Client: My starting design is an antibody Fv against Thermoplasma Rpo4, a subunit of DNA-directed RNA polymerase.

Target: MTMEKKYISIPEVIDLLSNRENLTDLEKENLAYAEKFARIDPKAIKKVREDILSIVDMPEKALVKILDLKPETPGELTAILSTYGVMISDENLNALTDYLKKLRF

Starting design: VH: EVQLVQSGAEVKKPGESLKISCKGSGYSLGIGQIGWVRQMPGKGLEWMGIIYFFNSNARYSPSFQGQVTISADKSITTAYLQWSSLKASDTAMYYCARLKDGYRKNRSYWGQGTLVTVSS VL: DIVMTQTPLSSPVTLGQPASISCRSSQSLVFINGNNGLSWLQQRPGQPPRLLIYKASDRASGVPDRFSGSGAGTDFTLKISRVEAEDVGVYYCMQQYKSPLTFGGGTKVEIK

Structure prediction before any mutation:
Amino acid sequence: MTMEKKYISIPEVIDLLSNRENLTDLEKENLAYAEKFARIDPKAIKKVREDILSIVDMPEKALVKILDLKPETPGELTAILSTYGVMISDENLNALTDYLKKLRF
Amino acid sequence: EVQLVQSGAEVKKPGESLKISCKGSGYSLGIGQIGWVRQMPGKGLEWMGIIYFFNSNARYSPSFQGQVTISADKSITTAYLQWSSLKASDTAMYYCARLKDGYRKNRSYWGQGTLVTVSS
Amino acid sequence: DIVMTQTPLSSPVTLGQPASISCRSSQSLVFINGNNGLSWLQQRPGQPPRLLIYKASDRASGVPDRFSGSGAGTDFTLKISRVEAEDVGVYYCMQQYKSPLTFGGGTKVEIK
């Protein structure tokens, strides 16, 4: 048990489901949606999470939003972080924005 | 526990090169960035720039752009500050610092300082 | 660059009495979410700086409650409600709003 993660990003859905056999109809729909909308390579998602969290501490909701939307400007990233009460210096904001912009998928 | 350990004090002559180091340890998520701060004798603090380990990119304060090189070796969690040709005006205490932003109580970690003395 | 101006330059204080340090920035440090990108650092003699206050008013981990920060926008204050011997040192404000990060000139707190 335990405590299940309440929030999962689109790339994480792909990572969880794409190697399993015998998916339910709902799981097939979720995978199809995730594959259509993922903006970050699912194979890189664990590393991307670690890199973001090494710079800025944030609630899981904020992190999932970043992974789903892949903000590519400081304004977009700030909009997400401010919604969840996360303060970020201009130095770290620009560095994370550049990092996210350069992620390929 | 996070620690930043800097290389020892240096006595150099003008025109010589120098590379000082700041090694991080003790953090399970890894050290994400290291900044460098200069404190000239009897003076205040000056931000020099920062290096990010995840992409090895440095960002410099305009006053220090082109004056120093900031680099990193992620495999040993070490940041470097480097001069190609020291001047007497480079005499100062140099600190490395790890800053982390967020939504919880912030902490900052600072190295013990490296005193650089440049004299003829 | 954002200029940070501290007053006073020196603050001799009787043990147990309050101290107050002002910091003024050349432009607003308010992020869109209302937070202020202003921190206070303490540097004891012979030691590296340490973080006391961030977001203008939030105490860092392990900082005693006799330290408090206030202010917003361009005007900020650090107060020590009762100065103790261990509070001797130089205090700096630092803005983290806009690159490059900049510091105030420092305020020396000493026991008279």
């Amino acid at each position: 048990m335990t405590m299940e993660k309440k929030y999962i990003s689109i790339p994480e859905v792909i990572d969880l489901l794409s190697n399993r056999e015998n998916l339910t109809d709902l799981e097939k729909e979720n995978l199809a949606y995730a594959e259509k909308f993922a903006r970050i390579d699912p194979k890189a998602i664990k590393k991307v999470r670690e890199d973001i969290l090494s710079i800025v501490d944030m609630p899981e909701k904020a992190l999932v939003k970043i992974l789903d939307l892949k903000p590519e400007t400081p304004g977009e990233l700030t909009a997400i972080l401010s919604t969840y009460g996360v303060m970020i210096s201009d130095e770290n904001l620009n560095a994370l924005t550049d990092y996210l912009k350069k992620l390929r998928f | 526990e996070v620690q930043l350990v800097q290389s020892g004090a240096e006595v150099k002559k003008p025109g010589e090169s120098l590379k000082i180091s700041c090694k991080g340890s003790g953090y399970s998520l890894g050290i994400g960035q290291i900044g460098w701060v200069r404190q000239m004798p009897g003076k205040g603090l000056e931000w020099m720039g920062i290096i990010y380990f995840f992409n090895s990119n440095a960002r410099y304060s305009p006053s220090f752009q082109g004056q120093v090189t900031i680099s990193a070796d992620k495999s040993i969690t070490t940041a470097y500050l480097q001069w190609s040709s020291l001047k007497a005006s480079d005499t100062a205490m140099y600190y490395c610092a790890r800053l982390k932003d967020g939504y919880r109580k912030n902490r900052s970690y600072w190295g013990q300082g490296t005193l650089v003395t440049v004299s003829s | 660059d954002i200029v940070m101006t501290q007053t006073p330059l020196s603050s001799p204080v009787t043990l147990g009495q309050p101290a107050s340090i002002s910091c003024r920035s050349s432009q607003s440090l308010v992020f869109i979410n209302g937070n202020n990108g202003l921190s206070w650092l303490q540097q004891r003699p012979g030691q590296p700086p340490r973080l006391l206050i961030y977001k203008a008013s939030d105490r860092a981990s392990g900082v005693p409650d006799r330290f408090s920060g206030s202010g917003a926008g361009t005007d900020f204050t650090l107060k020590i409600s009762r100065v103790e011997a261990e509070d001797v040192g130089v205090y700096y404000c630092m803005q983290q709003y806009k690159s490059p990060l900049t510091f105030g000139g420092g305020t020396k707190v000493e026991i008279k």

How does it sit?

Consultant: All structures and outcomes here are computed, not measured. Numbering is sequential along each chain; binder residues carry VH or VL, and unlabelled residues are the target's. CDR-H3 lies between the target loops around Asp57 and Met87. CDR-H2 rests on the helices bearing Ile55 and Asn92, while CDR-L1 covers Met87.

Client: VH Tyr52 contacts Ile55, Glu91, Asn92 and Ala95, VH Arg98 grazes Ser54, and VH Gly102 shares a backbone hydrogen bond with Met87. What does VH Y52L/R98H/G102D do to affinity?

Consultant: It sharply reduces predicted affinity, leaving no reliable placement. Losing the tyrosine's hydrogen bonds or crowding the glycine's site could be responsible.

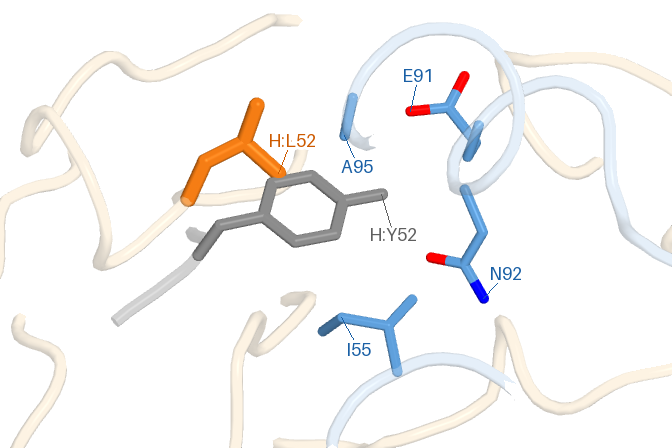
VH Y52L overlaid on the earlier pose near Ile55, Glu91 and Asn92, with the old side chain gray, the new orange and target residues blue. In every panel, a dashed line is a polar contact in that particular model; the discussion ignores those that don't recur across predictions.

Client: VH Asn55 has no steady contact, while VH Asp101 hydrogen-bonds to Asp57, Ser89 and Asn92. True or false: VH N55I/D101L strengthens binding.

Consultant: False; predicted binding gets far weaker, and the docking is uncertain. Leucine cannot replace aspartate's side-chain hydrogen bonds, a plausible cause.

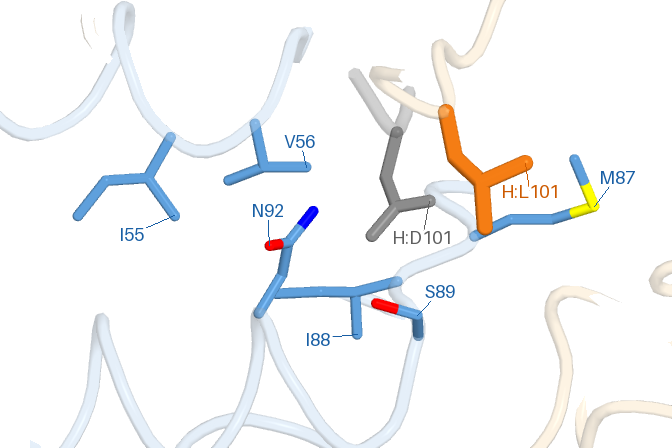
VH D101L among Val56, Ile88, Ser89 and Asn92.

Client: VL Ser99 hydrogen-bonds to Glu91, which VL Leu101 skims and VH Tyr52 holds by its backbone. How would VH Y52L with VL S99R/L101H change engagement?

Consultant: It greatly weakens modelled engagement, with no dependable pose. Both candidates containing VH Y52L fare badly, though neither isolates it.

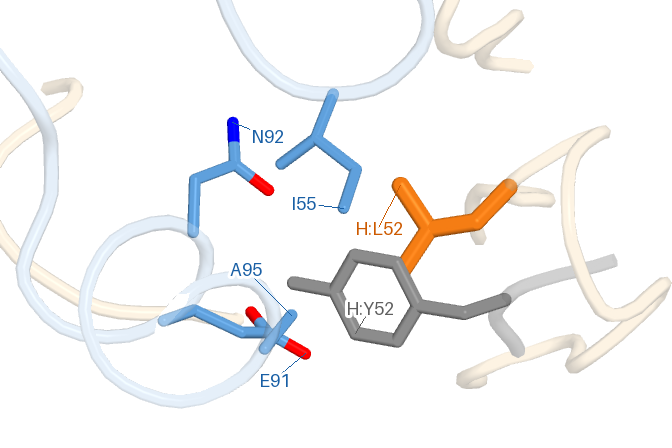
VH Y52L beside Ile55, Glu91, Asn92 and Ala95.

Client: VH Asp101 also nestles against Val56 and Ile88. Relative to the best design so far, is VH D101V alone tighter or looser?

Consultant: Far looser, by prediction, with no trustworthy pose. Despite those hydrophobic neighbours, the site probably needs a hydrogen-bond acceptor for Ser89 and Asn92.

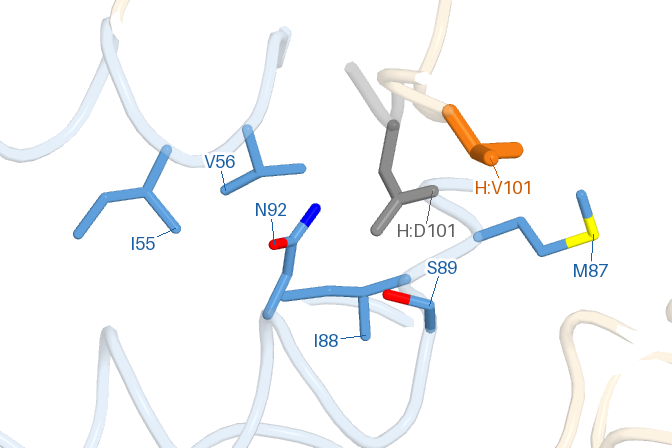
VH D101V among Val56, Ile88, Ser89 and Asn92.

Client: VH Phe54 lies against Asp51, Ile55 and Tyr99, and VL Gln96 brushes Ser89 and Asp90. What does VH F54L with VL Q96L do to affinity?

Consultant: It reduces computed affinity greatly, and no clear pose emerges. Leucine may cover the helical surface less well than a ring, but either substitution could be responsible.

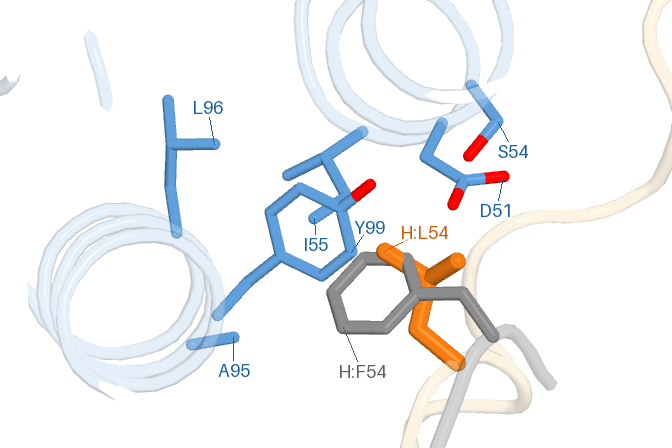
VH F54L facing Asp51, Ile55 and Tyr99.

Client: VH Asp101 bonds to Ser89 and Asn92, VL Ser99 to Glu91, and VH Tyr103 leans on Asp57, Met58, Pro59 and Val86. True or false: VH D101S/Y103I with VL S99T strengthens binding.

Consultant: False; expected binding is much weaker and the pose unresolved. Serine may be too short to replace the aspartate, though the other changes could matter too.

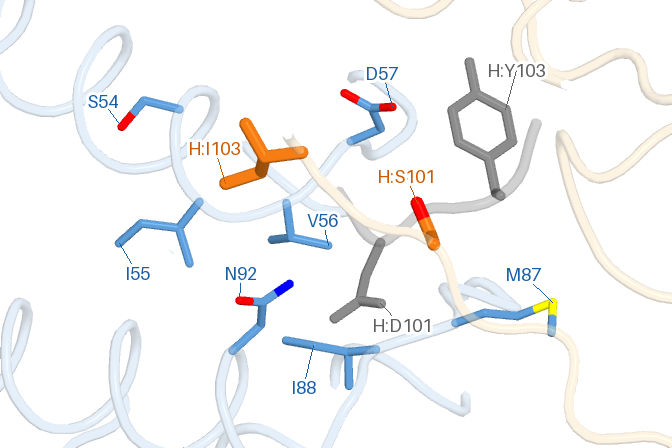
VH D101S/Y103I near Val56, Asp57, Met87 and Asn92.

Client: VH Gly30 just reaches Ser54. How would VH G30A change engagement?

Consultant: It leaves predicted engagement about unchanged. Alanine keeps that marginal contact, while CDR-H3 loses some packing against Ser89 and Met58. The added methyl apparently has little to grip.

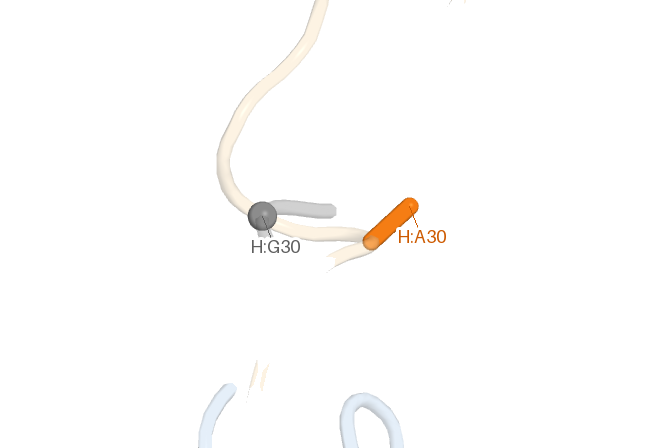
VH G30A, with no target residue close enough to draw.

Client: VL Asn35 lightly contacts Gly85 and Met87. Is the VL N35D candidate tighter or looser?

Consultant: Neither; predicted affinity roughly matches the starting design, still the best so far. The same light contacts remain, and the charge seems to find no partner.

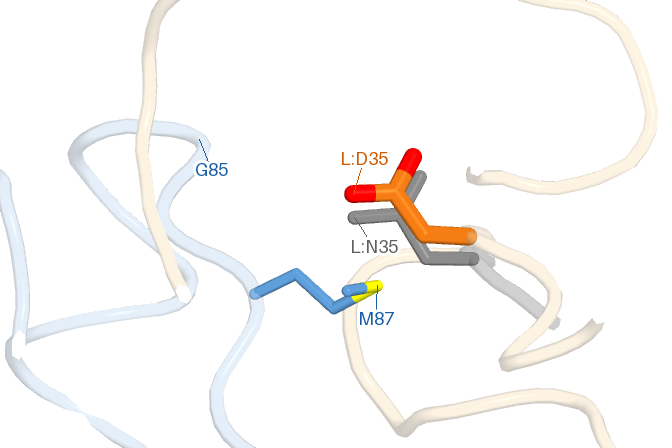
VL N35D next to Gly85 and Met87.

Client: VH Tyr52 and VH Phe54 both cover Ile55, and VL Ser99 bonds to Glu91. What does VH Y52N/F54Y with VL S99N do to affinity?

Consultant: It lowers predicted affinity steeply, without a credible pose. Losing the ring at VH 52 is again a suspect, though unproven.

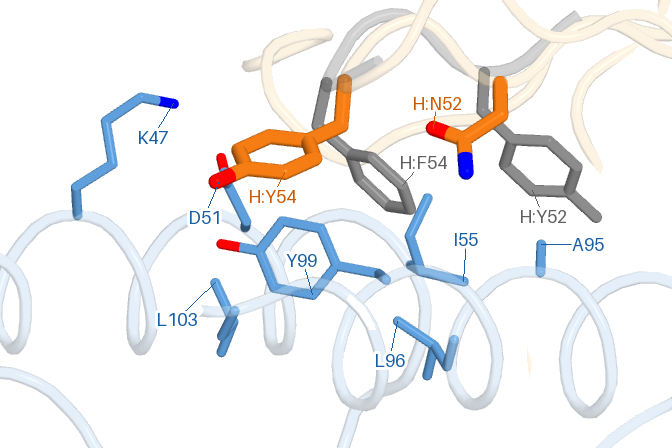
VH Y52N/F54Y overlaid on the earlier pose near Asp51, Ile55, Ala95 and Tyr99.

Client: VH Leu29 grazes Leu53 and Ser54, VH Lys105 has no stable contact, and VL Ile32 skims Thr78 and Ser82. True or false: VH L29F/K105N with VL I32T strengthens binding.

Consultant: True, predicted binding improves, and all three are carried forward. VH Phe29 rests against Glu50, VH Asn105 brushes Met87, and VL Thr32 hydrogen-bonds to Ser82. VH Arg104 also gains a backbone hydrogen bond to Asp57. Firmer peripheral contacts probably help, but no single substitution can be credited.

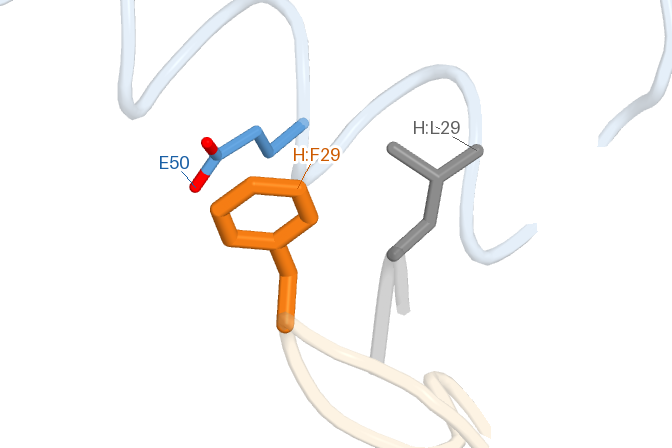
VH L29F beside Glu50, with the old binder overlaid on the new pose.

Client: VH Gln33 touches Ile55. VH Tyr103 pairs backbones with Asp57 and lies along Met58, Pro59 and Val86. How would VH Q33N/Y103H change engagement?

Consultant: It strengthens modelled engagement, and both are kept. Those contacts survive, while VH Asn33 adds a hydrogen bond to Asn92 and VH His103 adds one to Asp57. The smaller side chains may position their polar groups better.

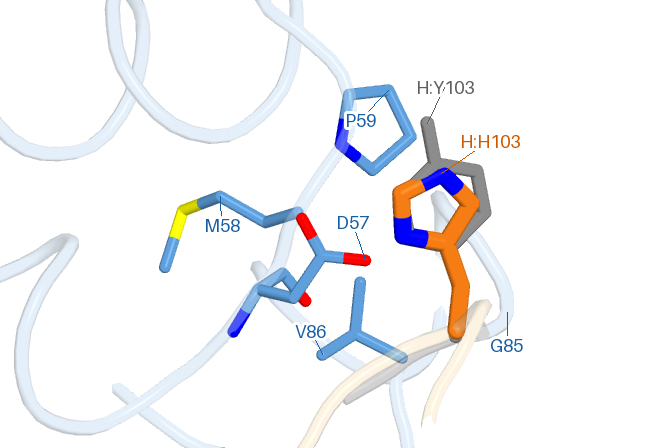
VH Y103H against Asp57, Met58, Pro59 and Val86.

Client: VL Gly37 scarcely reaches Met87. Is VL G37W tighter or looser than the best design so far?

Consultant: Looser in the prediction, so it is dropped. Tryptophan presses against Met87, Ile88 and Ser89, and VH Arg104 gains a salt bridge to Asp57, but VH Tyr52 loses its bond to Glu91's backbone. The bulk may shift the interface.

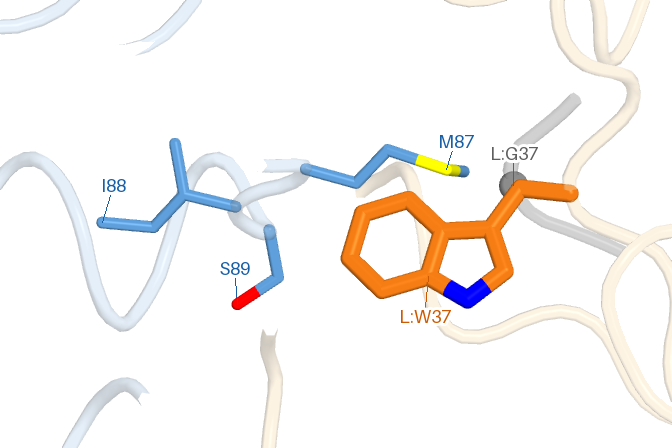
VL G37W beside Met87, Ile88 and Ser89.

Client: VH Asn55 still lacks a steady partner. What does VH N55I alone do to affinity?

Consultant: It raises predicted affinity and is kept. VH Ile55 settles onto Ala95 and Tyr99, a patch that plausibly suits a nonpolar side chain. VH Leu99 gains contact with Glu91 and Asn92, while VH Lys100 releases Leu53 and Asp57. This suggests VH D101L spoiled the earlier pairing, although the background differs.

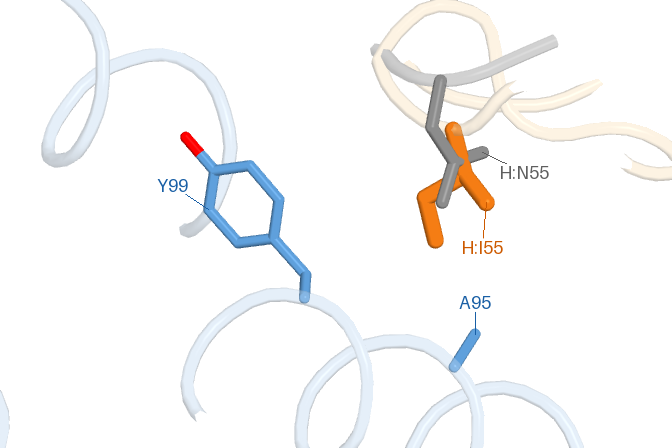
VH N55I facing Ala95 and Tyr99.

Client: VH Ile50 touches Glu91, VH Phe54 covers Asp51, Ile55 and Tyr99, and VH Leu99 meets Glu91 and Asn92. True or false: VH I50P/F54S/L99F strengthens binding.

Consultant: False; computed binding gets far weaker. VH Pro50 keeps Glu91, but VH Ser54 only grazes Tyr99, and VH Phe99 hardly reaches Asn92. VH Asn33 and VH Tyr52 both slip off Ile55. New contacts from VH Ile31 and VH Trp47 apparently cannot offset the lost packing.

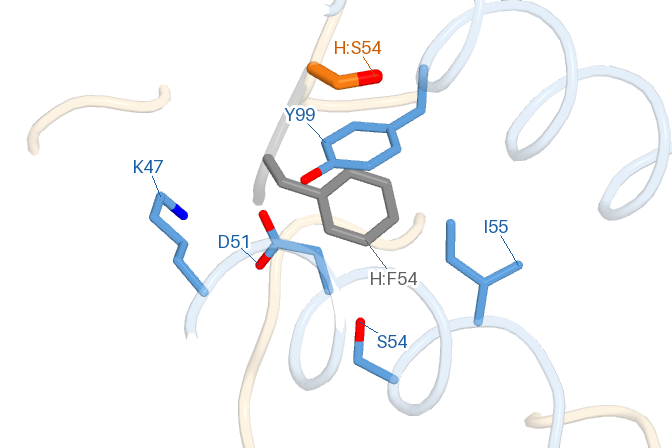
VH F54S near Asp51, Ile55 and Tyr99.

Client: VH Asn33 touches Ile55 and bonds to Asn92. VH Leu99 contacts Glu91 and bonds to Asn92 through its own backbone. How would VH N33Q/L99D change engagement?

Consultant: It weakens predicted engagement greatly. VH Gln33 keeps Ile55 but loses the Asn92 bond, and VH Asp99 makes no lasting contact. Repulsion from Glu91 may contribute, but the two effects are not separated.

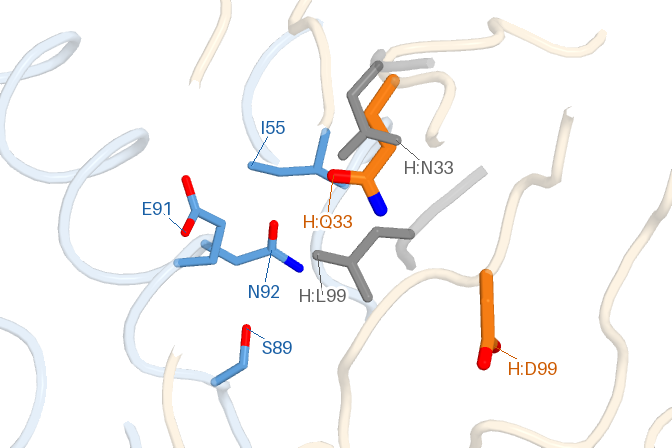
VH N33Q/L99D near Ile55, Glu91 and Asn92.

Client: Which design is best overall?

Consultant: The one carrying VH L29F/Q33N/N55I/Y103H/K105N and VL I32T. It is predicted to bind far better than the start, with moderate confidence in its interface.

Final design: VH: EVQLVQSGAEVKKPGESLKISCKGSGYSFGIGNIGWVRQMPGKGLEWMGIIYFFISNARYSPSFQGQVTISADKSITTAYLQWSSLKASDTAMYYCARLKDGHRNNRSYWGQGTLVTVSS VL: DIVMTQTPLSSPVTLGQPASISCRSSQSLVFTNGNNGLSWLQQRPGQPPRLLIYKASDRASGVPDRFSGSGAGTDFTLKISRVEAEDVGVYYCMQQYKSPLTFGGGTKVEIK

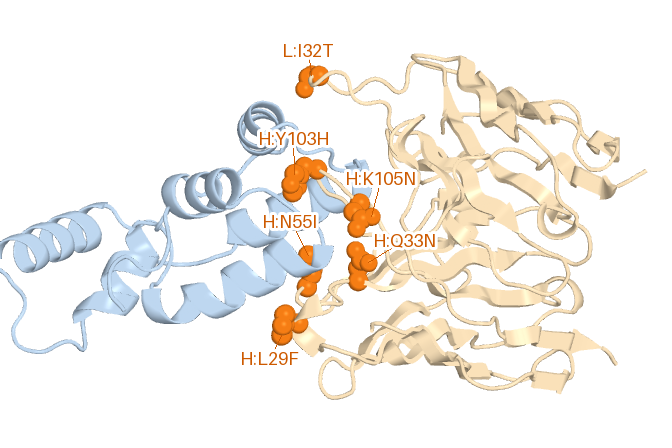
The final complex, with the target pale blue, the binder pale orange and side chains that differ from the start as orange spheres.

Client: What does this target want from a binder?

Consultant: The predictions favor a CDR-H3 that pairs backbones with Asp57 and Met87, with VH Asp101 hydrogen-bonding to Ser89 and Asn92. They also favor nonpolar VH Ile55 over Ala95 and Tyr99. Single substitutions support both side chains.

Grouped changes suggest keeping aromatic VH Tyr52 and VH Phe54 on the target's Ile55, and aliphatic VH Leu99 beside Glu91. They also point to VH Phe29 against Glu50, and to compact hydrogen-bonding residues: VH Asn33 for Asn92, VH His103 for Asp57 and VL Thr32 for Ser82.

The predictions argue against hydrophobic replacements at VH 101 and tryptophan's bulk at VL 37, and less certainly against removing the CDR-H2 rings or placing an acid at VH 99.